A binder for this site on an EthD domain-containing protein has a mixed surface to cover. Alanine, proline, isoleucine and aromatic side chains from the target's helices and strands lie alongside acidic groups. Covering nonpolar surface is generally favourable, but taking water away from a carboxylate is costly unless a polar partner replaces it.

The target's sequence is: MGEPANLPYIRVQLCIKKKDEVSDKFFHDYWKGNHVKLALENKKFVDKVIRYNQFHTSPSLKAQAGEFKIPVPEYDGIAEVWVKDIETWKEIATDPDFIATIAPDEDNFIKAPIHIMLGYDNTVIGDAVKNKL

The starting design, a 74-residue minibinder, is: NDDDVKMLKSLAEIANMIFRYMPVKNDKNRKIAQKLLVKFVKKMKKREEDGDDDEEEIEELFSIISKIFTLLLN

Backbone model:
């Protein structure tokens, strides 16, 4: 066993691609607007999530990386959720209200499959996330 | 009867995982299955709130979840 014994929280990263049929603008606007509204209306999500962040890929920044021929994964964004532990994430993601609202809304702008990464932070420079729940 | 409810909940969780983490096989079937899953979880929540198990409702829930998986796999 090599994992830390008592993590204050974990980070869930949901790596997403936009649907082929929607524009880049629609994807980013919908995700920031309509989809966020559903997340913020979900009581369990709001009560149990320590931090919710959206990483949006930028065409201009990607073009700058391309000038150096740096290989980059082809995601259009990453939804990042900090929660107490994996059981908390499971509780949120399998909740009937989540399955009835947030999950179906993903079909409006996200191309399945979503790729997930589960891990923990080691903040070396900058302020660490704090679990205030 | 409690075993049936536990199985139904587990099947719904598996269906939800397929929706989110598996490639789409058929767009039409997926859309129908998604609507059925929403209906399914709402019915399950209402049964839990009401507290009593109706055998006919349990059979209906198994029929719905079976249709969901048939649509997702085809």
């Amino acid at each position: 066993m090599g994992e830390p014994a008592n993590l204050p929280y974990i980070r869930v990263q949901l790596c997403i691609k936009k649907k082929d049929e929607v524009s880049d603008k629609f994807f980013h606007d919908y995700w920031k607007g309509n989809h966020v509204k559903l997340a913020l209306e979900n009581k369990k999500f709001v009560d149990k999530v320590i931090r919710y962040n959206q990483f949006h890929t930028s065409p201009s920044l990607k073009a700058q990386a391309g000038e150096f021929k740096i290989p980059v994964p082809e995601y259009d964004g990453i939804a990042e959720v900090w929660v107490k532990d994996i059981e908390t994430w499971k509780e949120i993601a399998t909740d009937p209200d989540f399955i009835a609202t947030i999950a179906p809304d993903e079909d409006n702008f996200i191309k399945a499959p979503i790729h997930i990464m589960l891990g923990y932070d080691n903040t070396v420079i900058g302020d660490a996330v704090k679990n205030k729940l | 009867n409690d075993d049936d409810v536990k199985m139904l909940k587990s099947l719904a969780e598996i269906a939800n995982m397929i929706f989110r983490y598996m490639p789409v096989k058929n767009d039409k079937n997926r859309k129908i299955a998604q609507k059925l899953l929403v209906k399914f979880v709402k019915k399950m929540k209402k049964r839990e709130e009401d507290g009593d198990d109706d055998e006919e409702e349990i059979e209906e829930l198994f029929s719905i979840i079976s249709k969901i998986f048939t649509l997702l796999l085809n």

All structures and outcomes here are computed predictions, plausible but untested by experiment. The binder meets the target with its first two helices and the loop between them. Every substitution is in the binder, and each mutant is made from and compared with the baseline, the best design so far.

In the binder's second helix, Leu37 rests against the target's Ile99. Would you expect L37F to destabilise the complex? Yes, it is likely destabilised by a large margin. Phe37 still meets Ile99, so the contacts do not explain the loss. A rigid ring may fit this space less well than leucine does.

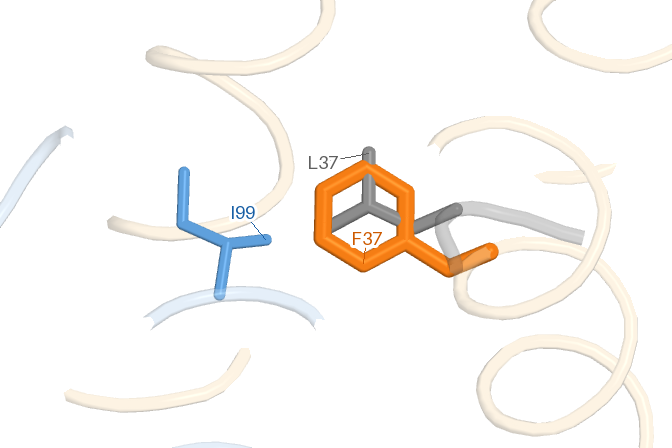
L37F beside the target's Ile99, with the old side chain in gray, the new one in orange and target residues in blue. Only one of the repeated predictions is pictured each time, with dashes for its possible hydrogen bonds; the text follows the consensus of the predictions, so the two can differ.

The binder's Tyr21, in the first helix, touches target Ile114, while its Val41, in the second, covers target Pro96, Ile99 and Ala100. Is the Y21V+V41Y mutant predicted to bind more tightly than the baseline? No, predicted binding is far weaker. The mutant cannot be placed reliably on the target. Shrinking one side chain while enlarging the other may spoil the fit, though either alone could be responsible.

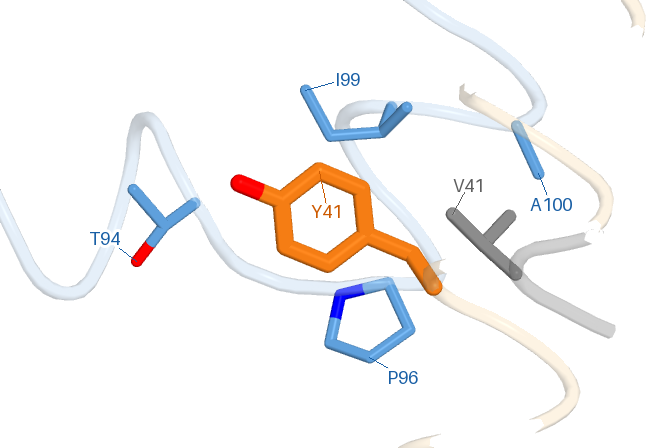
V41Y with the target's Thr94, Pro96, Ile99 and Ala100.

One turn from Val41, the binder's Val38 lies against target Ala100 and Pro104. Does V38S+V41E reduce predicted binding? Yes, sharply, and no dependable bound arrangement emerges. Both valines face a nonpolar stretch of target helix, which probably offers a hydroxyl and a carboxylate little in exchange for the water they would lose.

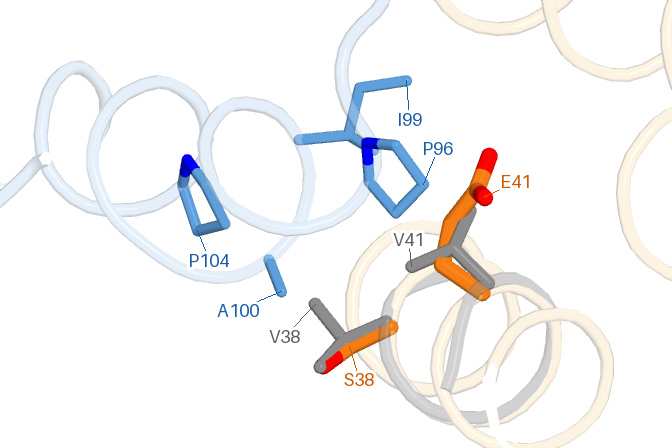
V38S+V41E laid onto the baseline's pose, near target Pro96, Ile99, Ala100 and Pro104.

The binder's Glu13 touches target Thr94, its Lys42 grazes target Ala100, and its Lys45 forms a salt bridge with target Asp97. Is E13P+K42S+K45N better, worse or a tie? Worse, by prediction. Pro13 meets target Thr94 and Ile99, but Ser42 has no lasting partner and Asn45 only brushes target Pro96. Other contacts vanish, including the hydrogen bond from binder Asn16 to the backbone of target Ala93. The lost salt bridge and a proline within the first helix are both plausible causes.

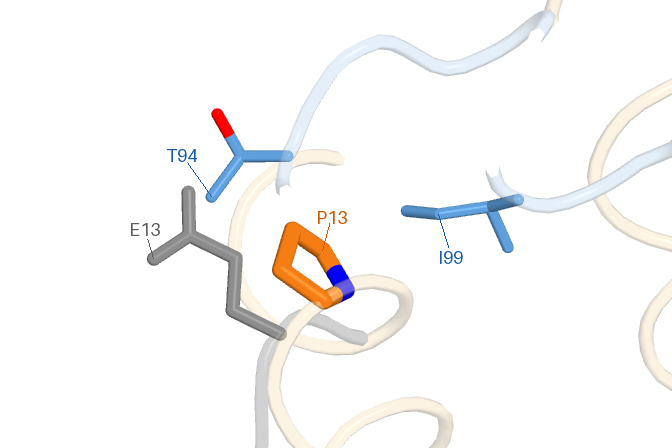
E13P with the target's Thr94 and Ile99.

Arg20, in the binder's first helix, lies against target Phe98, forms a salt bridge with target Glu106 and shares a backbone-to-backbone hydrogen bond with target Ile114. Is predicted binding up, down or flat after R20Q? Down. Gln20 keeps the backbone bond and hydrogen-bonds to Glu106, but loses the charge pairing and the Phe98 contact. This suggests that arginine's charge and long reach are useful here.

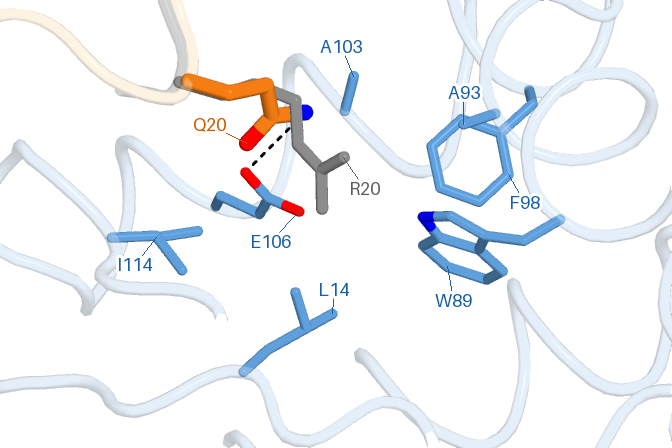
R20Q among target residues including Phe98, Glu106 and Ile114.

The binder's Asn16 bonds to the backbone of target Ala93 and touches target Ile99. Its loop residue Val24 skims target Ala112, and its Gln34 rests on target Pro104. Does N16Y+V24M+Q34N strengthen or weaken the modelled complex? It weakens it greatly. No trustworthy placement remains from which to read contacts. Tyrosine may be too bulky at position 16, but its effect is not isolated.

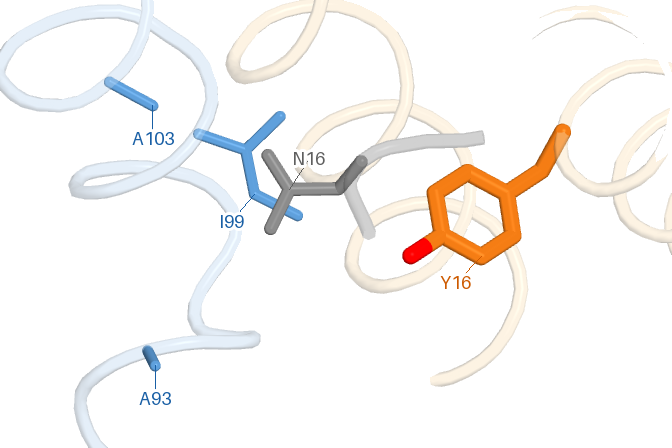
N16Y laid onto the baseline's pose, near target Ala93, Ile99 and Ala103.

The binder's Tyr21 contacts Ile114, in a target loop. Would you expect Y21F to destabilise the complex? No, it is likely stabilised, and this mutant becomes the baseline. Phe21 keeps Ile114 and also reaches target Leu14 and Trp89. Binder Arg20 gains packing against target Glu106, while binder Pro23 loosens from target Pro113. Removing the hydroxyl probably lets the ring settle among nonpolar side chains without burying a polar group.

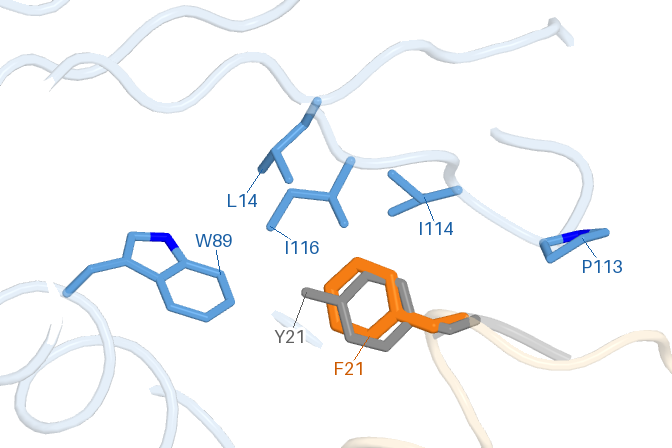
Y21F with the target's Leu14, Trp89, Pro113, Ile114 and Ile116.

The binder's Phe21 now sits among target Leu14, Trp89 and Ile114. Is the F21L mutant expected to bind more tightly than the baseline? No, computed binding is much weaker, and the binder's position becomes uncertain. Leucine is also nonpolar, so the pocket appears to need the size or flat shape of the ring as well.

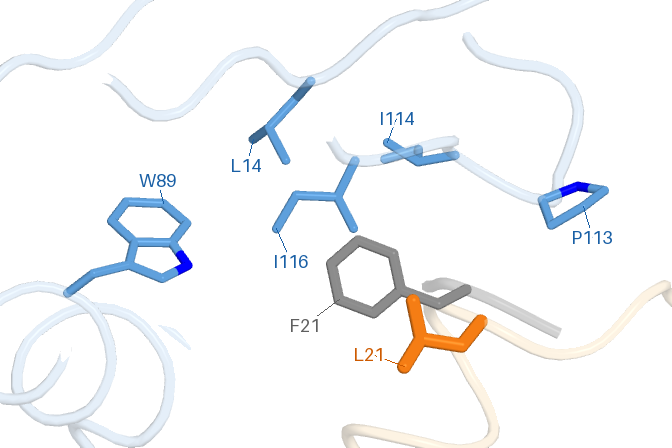
F21L among target residues including Leu14, Trp89 and Ile114.

The binder's Asn16 meets target Ala93 and Ile99, its Met17 has no persistent contact, and its Gln34 touches target Pro104 and hydrogen-bonds to target Asp107. Does N16Y+M17F+Q34S reduce predicted binding? Yes, severely. Tyr16 reaches target Phe98, Ile99 and Ala103, and Phe17 meets target Thr94, but Ser34 only grazes Pro104. The hydrogen bonds to Ala93 and Asp107 go, as does binder Arg20's packing against target Phe98 and Glu106. The new nonpolar contacts may displace more valuable ones.

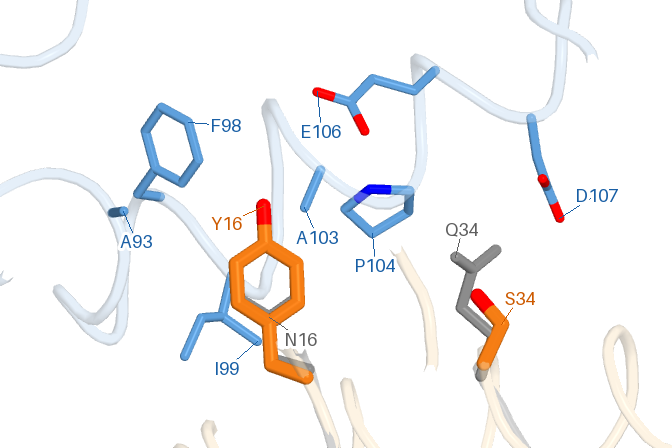
N16Y+Q34S among target residues including Ala93, Phe98, Ile99, Pro104 and Asp107.

The binder's Arg20 engages target Phe98, Glu106 and Ile114, its Phe21 occupies the nonpolar pocket, and its Pro23 brushes target Pro113. Would you call R20Y+F21L+P23K better, worse or a tie? Far worse in the prediction, with no settled binding position. F21L is already damaging alone, and losing the arginine's charge probably adds to the harm.

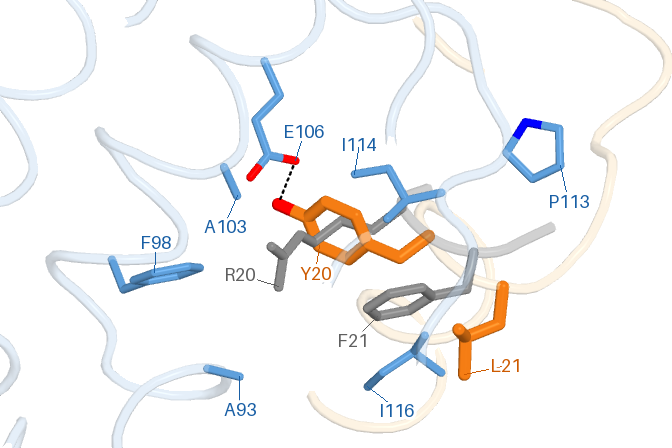
R20Y+F21L among target residues including Phe98, Glu106, Pro113 and Ile114.

The side chain of binder Arg20 spans target Phe98 and Glu106, while its backbone bonds to target Ile114. Does computed binding go up, down or stay flat after R20A? Far down, and the binder has no reliable placement. Alanine could in principle keep the backbone bond, so the loss points to the side chain as an anchor.

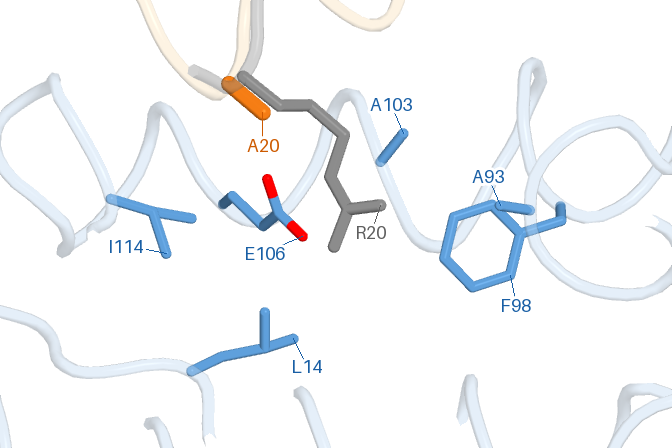
R20A among target residues including Phe98, Ala103, Glu106 and Ile114.

The binder's Asn16 contacts target Ala93 and Ile99, its Gln34 meets target Pro104 and Asp107, and its Lys45 pairs with target Asp97. Does N16S+Q34R+K45Q strengthen or weaken the modelled complex? It strengthens it, and all three substitutions enter the baseline. Arg34 lies against Pro104 and Asp107 and forms a salt bridge with the latter. Ser16 keeps Ile99 but gives up the Ala93 bond, while Gln45 hydrogen-bonds to Asp97 and rests on target Pro96. Binder Phe19, Arg20 and Val24 gain contacts with target Asp107, Ala103 and Ala112, respectively. The new charge pair is an appealing explanation, but no single substitution can be credited.

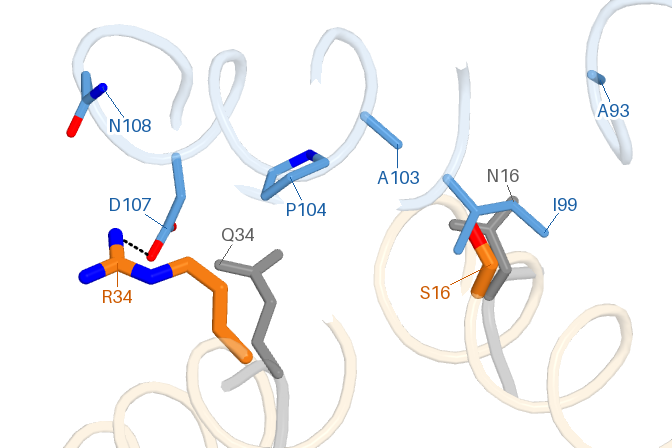
N16S+Q34R among target residues including Ala93, Ile99, Pro104 and Asp107.

The binder's Val41 covers target Pro96, Ile99 and Ala100, and its Gln45 meets target Pro96 and Asp97. Would you expect V41M+Q45K to destabilise the complex? No, stability likely stays about the same, and the baseline is kept. Met41 covers the same patch, while Lys45 makes only glancing contact with Asp97. A flexible nonpolar side chain seems acceptable at position 41, although opposing effects could be cancelling.

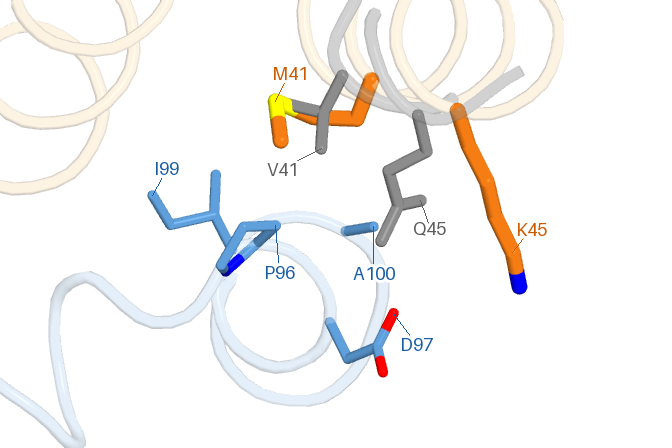
V41M+Q45K with the target's Pro96, Asp97, Ile99 and Ala100.

In this baseline, binder Met17 touches target Trp89, and binder Lys31 just reaches target Asp107. Is the M17L+K31L mutant predicted to bind more tightly? No, predicted binding is essentially unchanged, so neither substitution is kept. Neither leucine holds a target contact, and binder Val41 loses target Ala100. These contacts seem to contribute little.

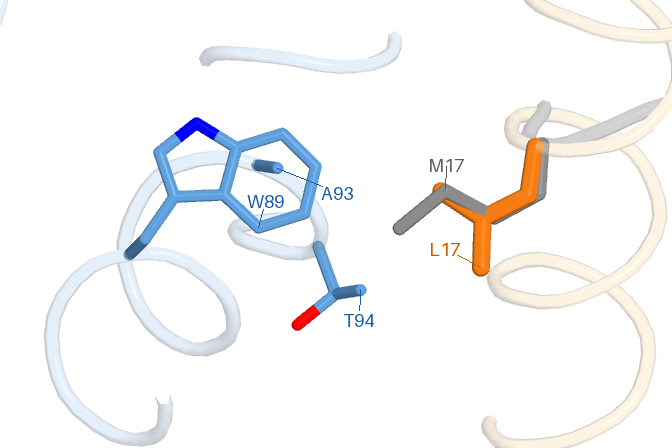
M17L with the target's Trp89, Ala93 and Thr94.

In the binder's first helix, Ile14 has no regular target partner and Phe19 lies against target Asp107. Does I14T+F19I reduce predicted binding? No, it increases it, and both substitutions are carried forward. Thr14 still has no lasting contact, and Ile19 only skims target Ala112. Elsewhere, binder Arg30 gains contact with Ala112, and binder Arg34 bonds to the backbone of target Ala103. Some packing against target alanines is lost, and binder Lys31 comes near target Lys19. The benefit may be indirect, through a small shift in how the helices sit.

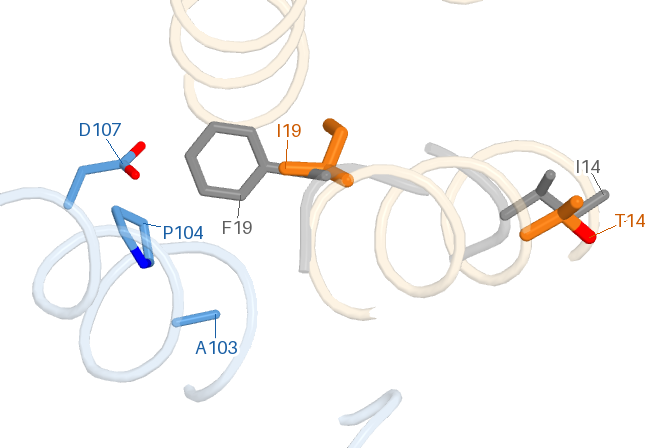
I14T+F19I with the target's Ala103, Pro104 and Asp107.

The binder's Lys31 now lies close to another positive charge, target Lys19. Is K31R better, worse or a tie? A predicted tie, so lysine stays. Arg31 lightly touches target Asp107 without forming a salt bridge. The substitution preserves the charge, and this position is probably too peripheral to matter much.

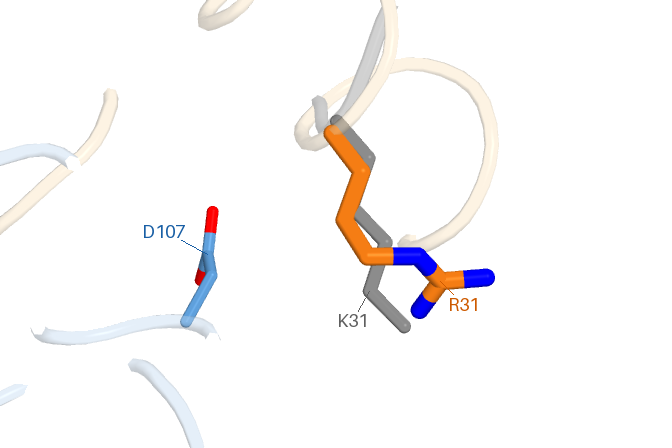
K31R with the target's Asp107.

The binder's Arg20 holds target Phe98, Glu106 and Ile114, its Leu37 touches target Ile99, and its Val41 meets target Pro96 and Ile99. Is expected binding up, down or flat after R20D+L37F+V41I? Steeply down, with no credible bound arrangement. Aspartate would put a negative charge near Glu106, and L37F was harmful alone in the starting design. The effect of V41I cannot be separated from theirs.

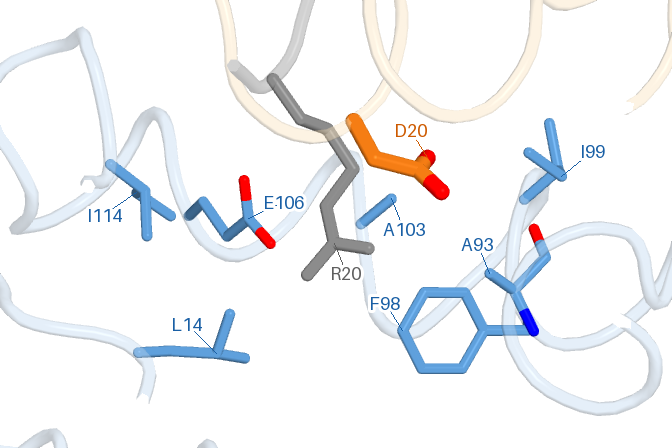
R20D among target residues including Phe98, Ile99, Glu106 and Ile114.

The binder's Phe21 contacts target Leu14, Trp89 and Ile114, while its Gln45 touches target Pro96 and bonds to target Asp97. Does F21L+Q45D strengthen or weaken the modelled complex? It weakens it greatly. Leu21 retains only Ile114, Asp45 merely grazes Pro96, and binder Met17 loses Trp89. An underfilled pocket fits the earlier F21L result, and repulsion between Asp45 and the target's Asp97 may add to it.

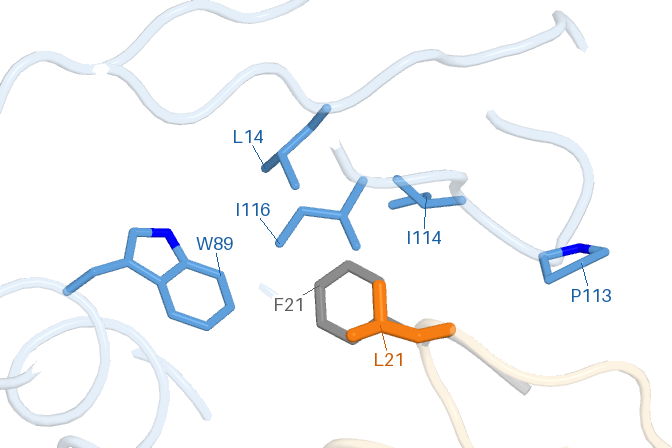
F21L with the target's Leu14, Trp89, Pro113, Ile114 and Ile116.

The binder's Arg20 rests on target Phe98, pairs with target Glu106 and bonds to the backbone of target Ile114. Would you expect R20N to destabilise the complex? Yes, it is likely much less stable. Asn20 touches target Phe98 and Ala103 and bonds to the backbone of target Ala93, but the links to Glu106 and Ile114 are gone. Binder Glu13 finds a salt bridge with target Lys90, though close to target Glu87, while binder Ser16, Met17 and Arg30 lose packing contacts. The binder appears to shift without recovering what arginine supplied.

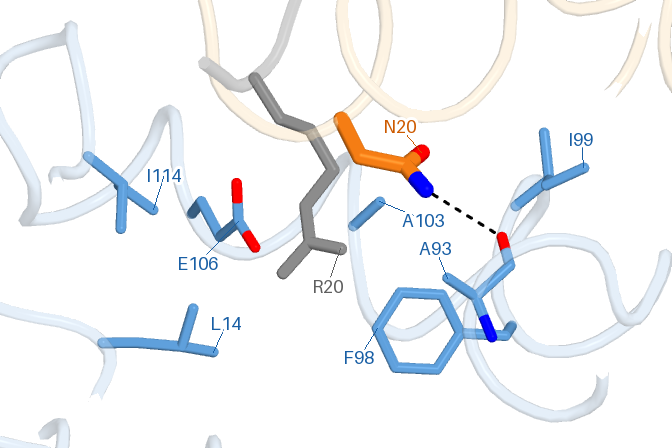
R20N among target residues including Ala93, Phe98, Ala103, Glu106 and Ile114.

The best design overall carries I14T+N16S+F19I+Y21F+Q34R+K45Q and is predicted to be far better than the start, with a confidently modelled interface.

Its sequence is: NDDDVKMLKSLAETASMIIRFMPVKNDKNRKIARKLLVKFVKKMQKREEDGDDDEEEIEELFSIISKIFTLLLN

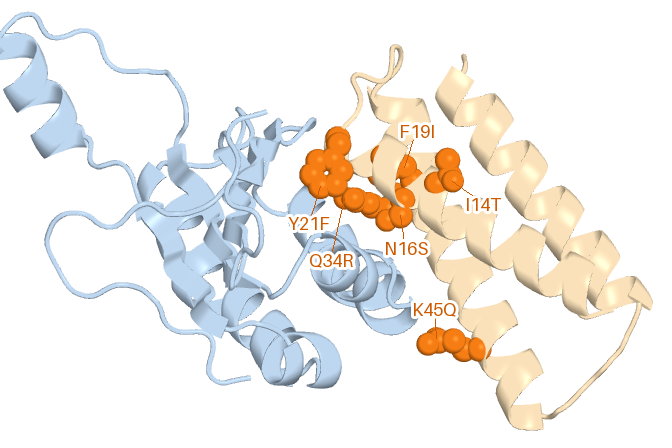
The whole final complex, with the target in pale blue, the binder in pale orange and side chains that differ from the start as orange spheres.

The predictions favour a binder anchored by neighbouring residues in its first helix. Position 20 wants arginine, which lies along target Phe98 and pairs with target Glu106 while its backbone bonds to target Ile114. Position 21 wants phenylalanine, which suits the pocket of target Leu14, Trp89 and Ile114 better than tyrosine or leucine.

Along the binder's second helix, the favoured pattern is aliphatic side chains at 37, 38 and 41 over target Pro96, Ile99, Ala100 and Pro104, flanked by polar partners for the acids. Binder Arg30 and Arg34 pair with target Asp107, Arg34 also reaches target Glu106, and binder Gln45 bonds to target Asp97. Support for binder Ser16, Arg34 and Gln45 comes only as a group, as does that for Thr14 and Ile19, while positions 17 and 31 tolerate some change.

The predictions argue most directly against replacing the binder's Arg20 or Phe21, or putting phenylalanine at 37. With less certainty, because these substitutions came in combinations, they also disfavour proline at 13, tyrosine at 16 or 41, polar side chains at 38 and 41, and an acid at 45 facing the target's Asp97.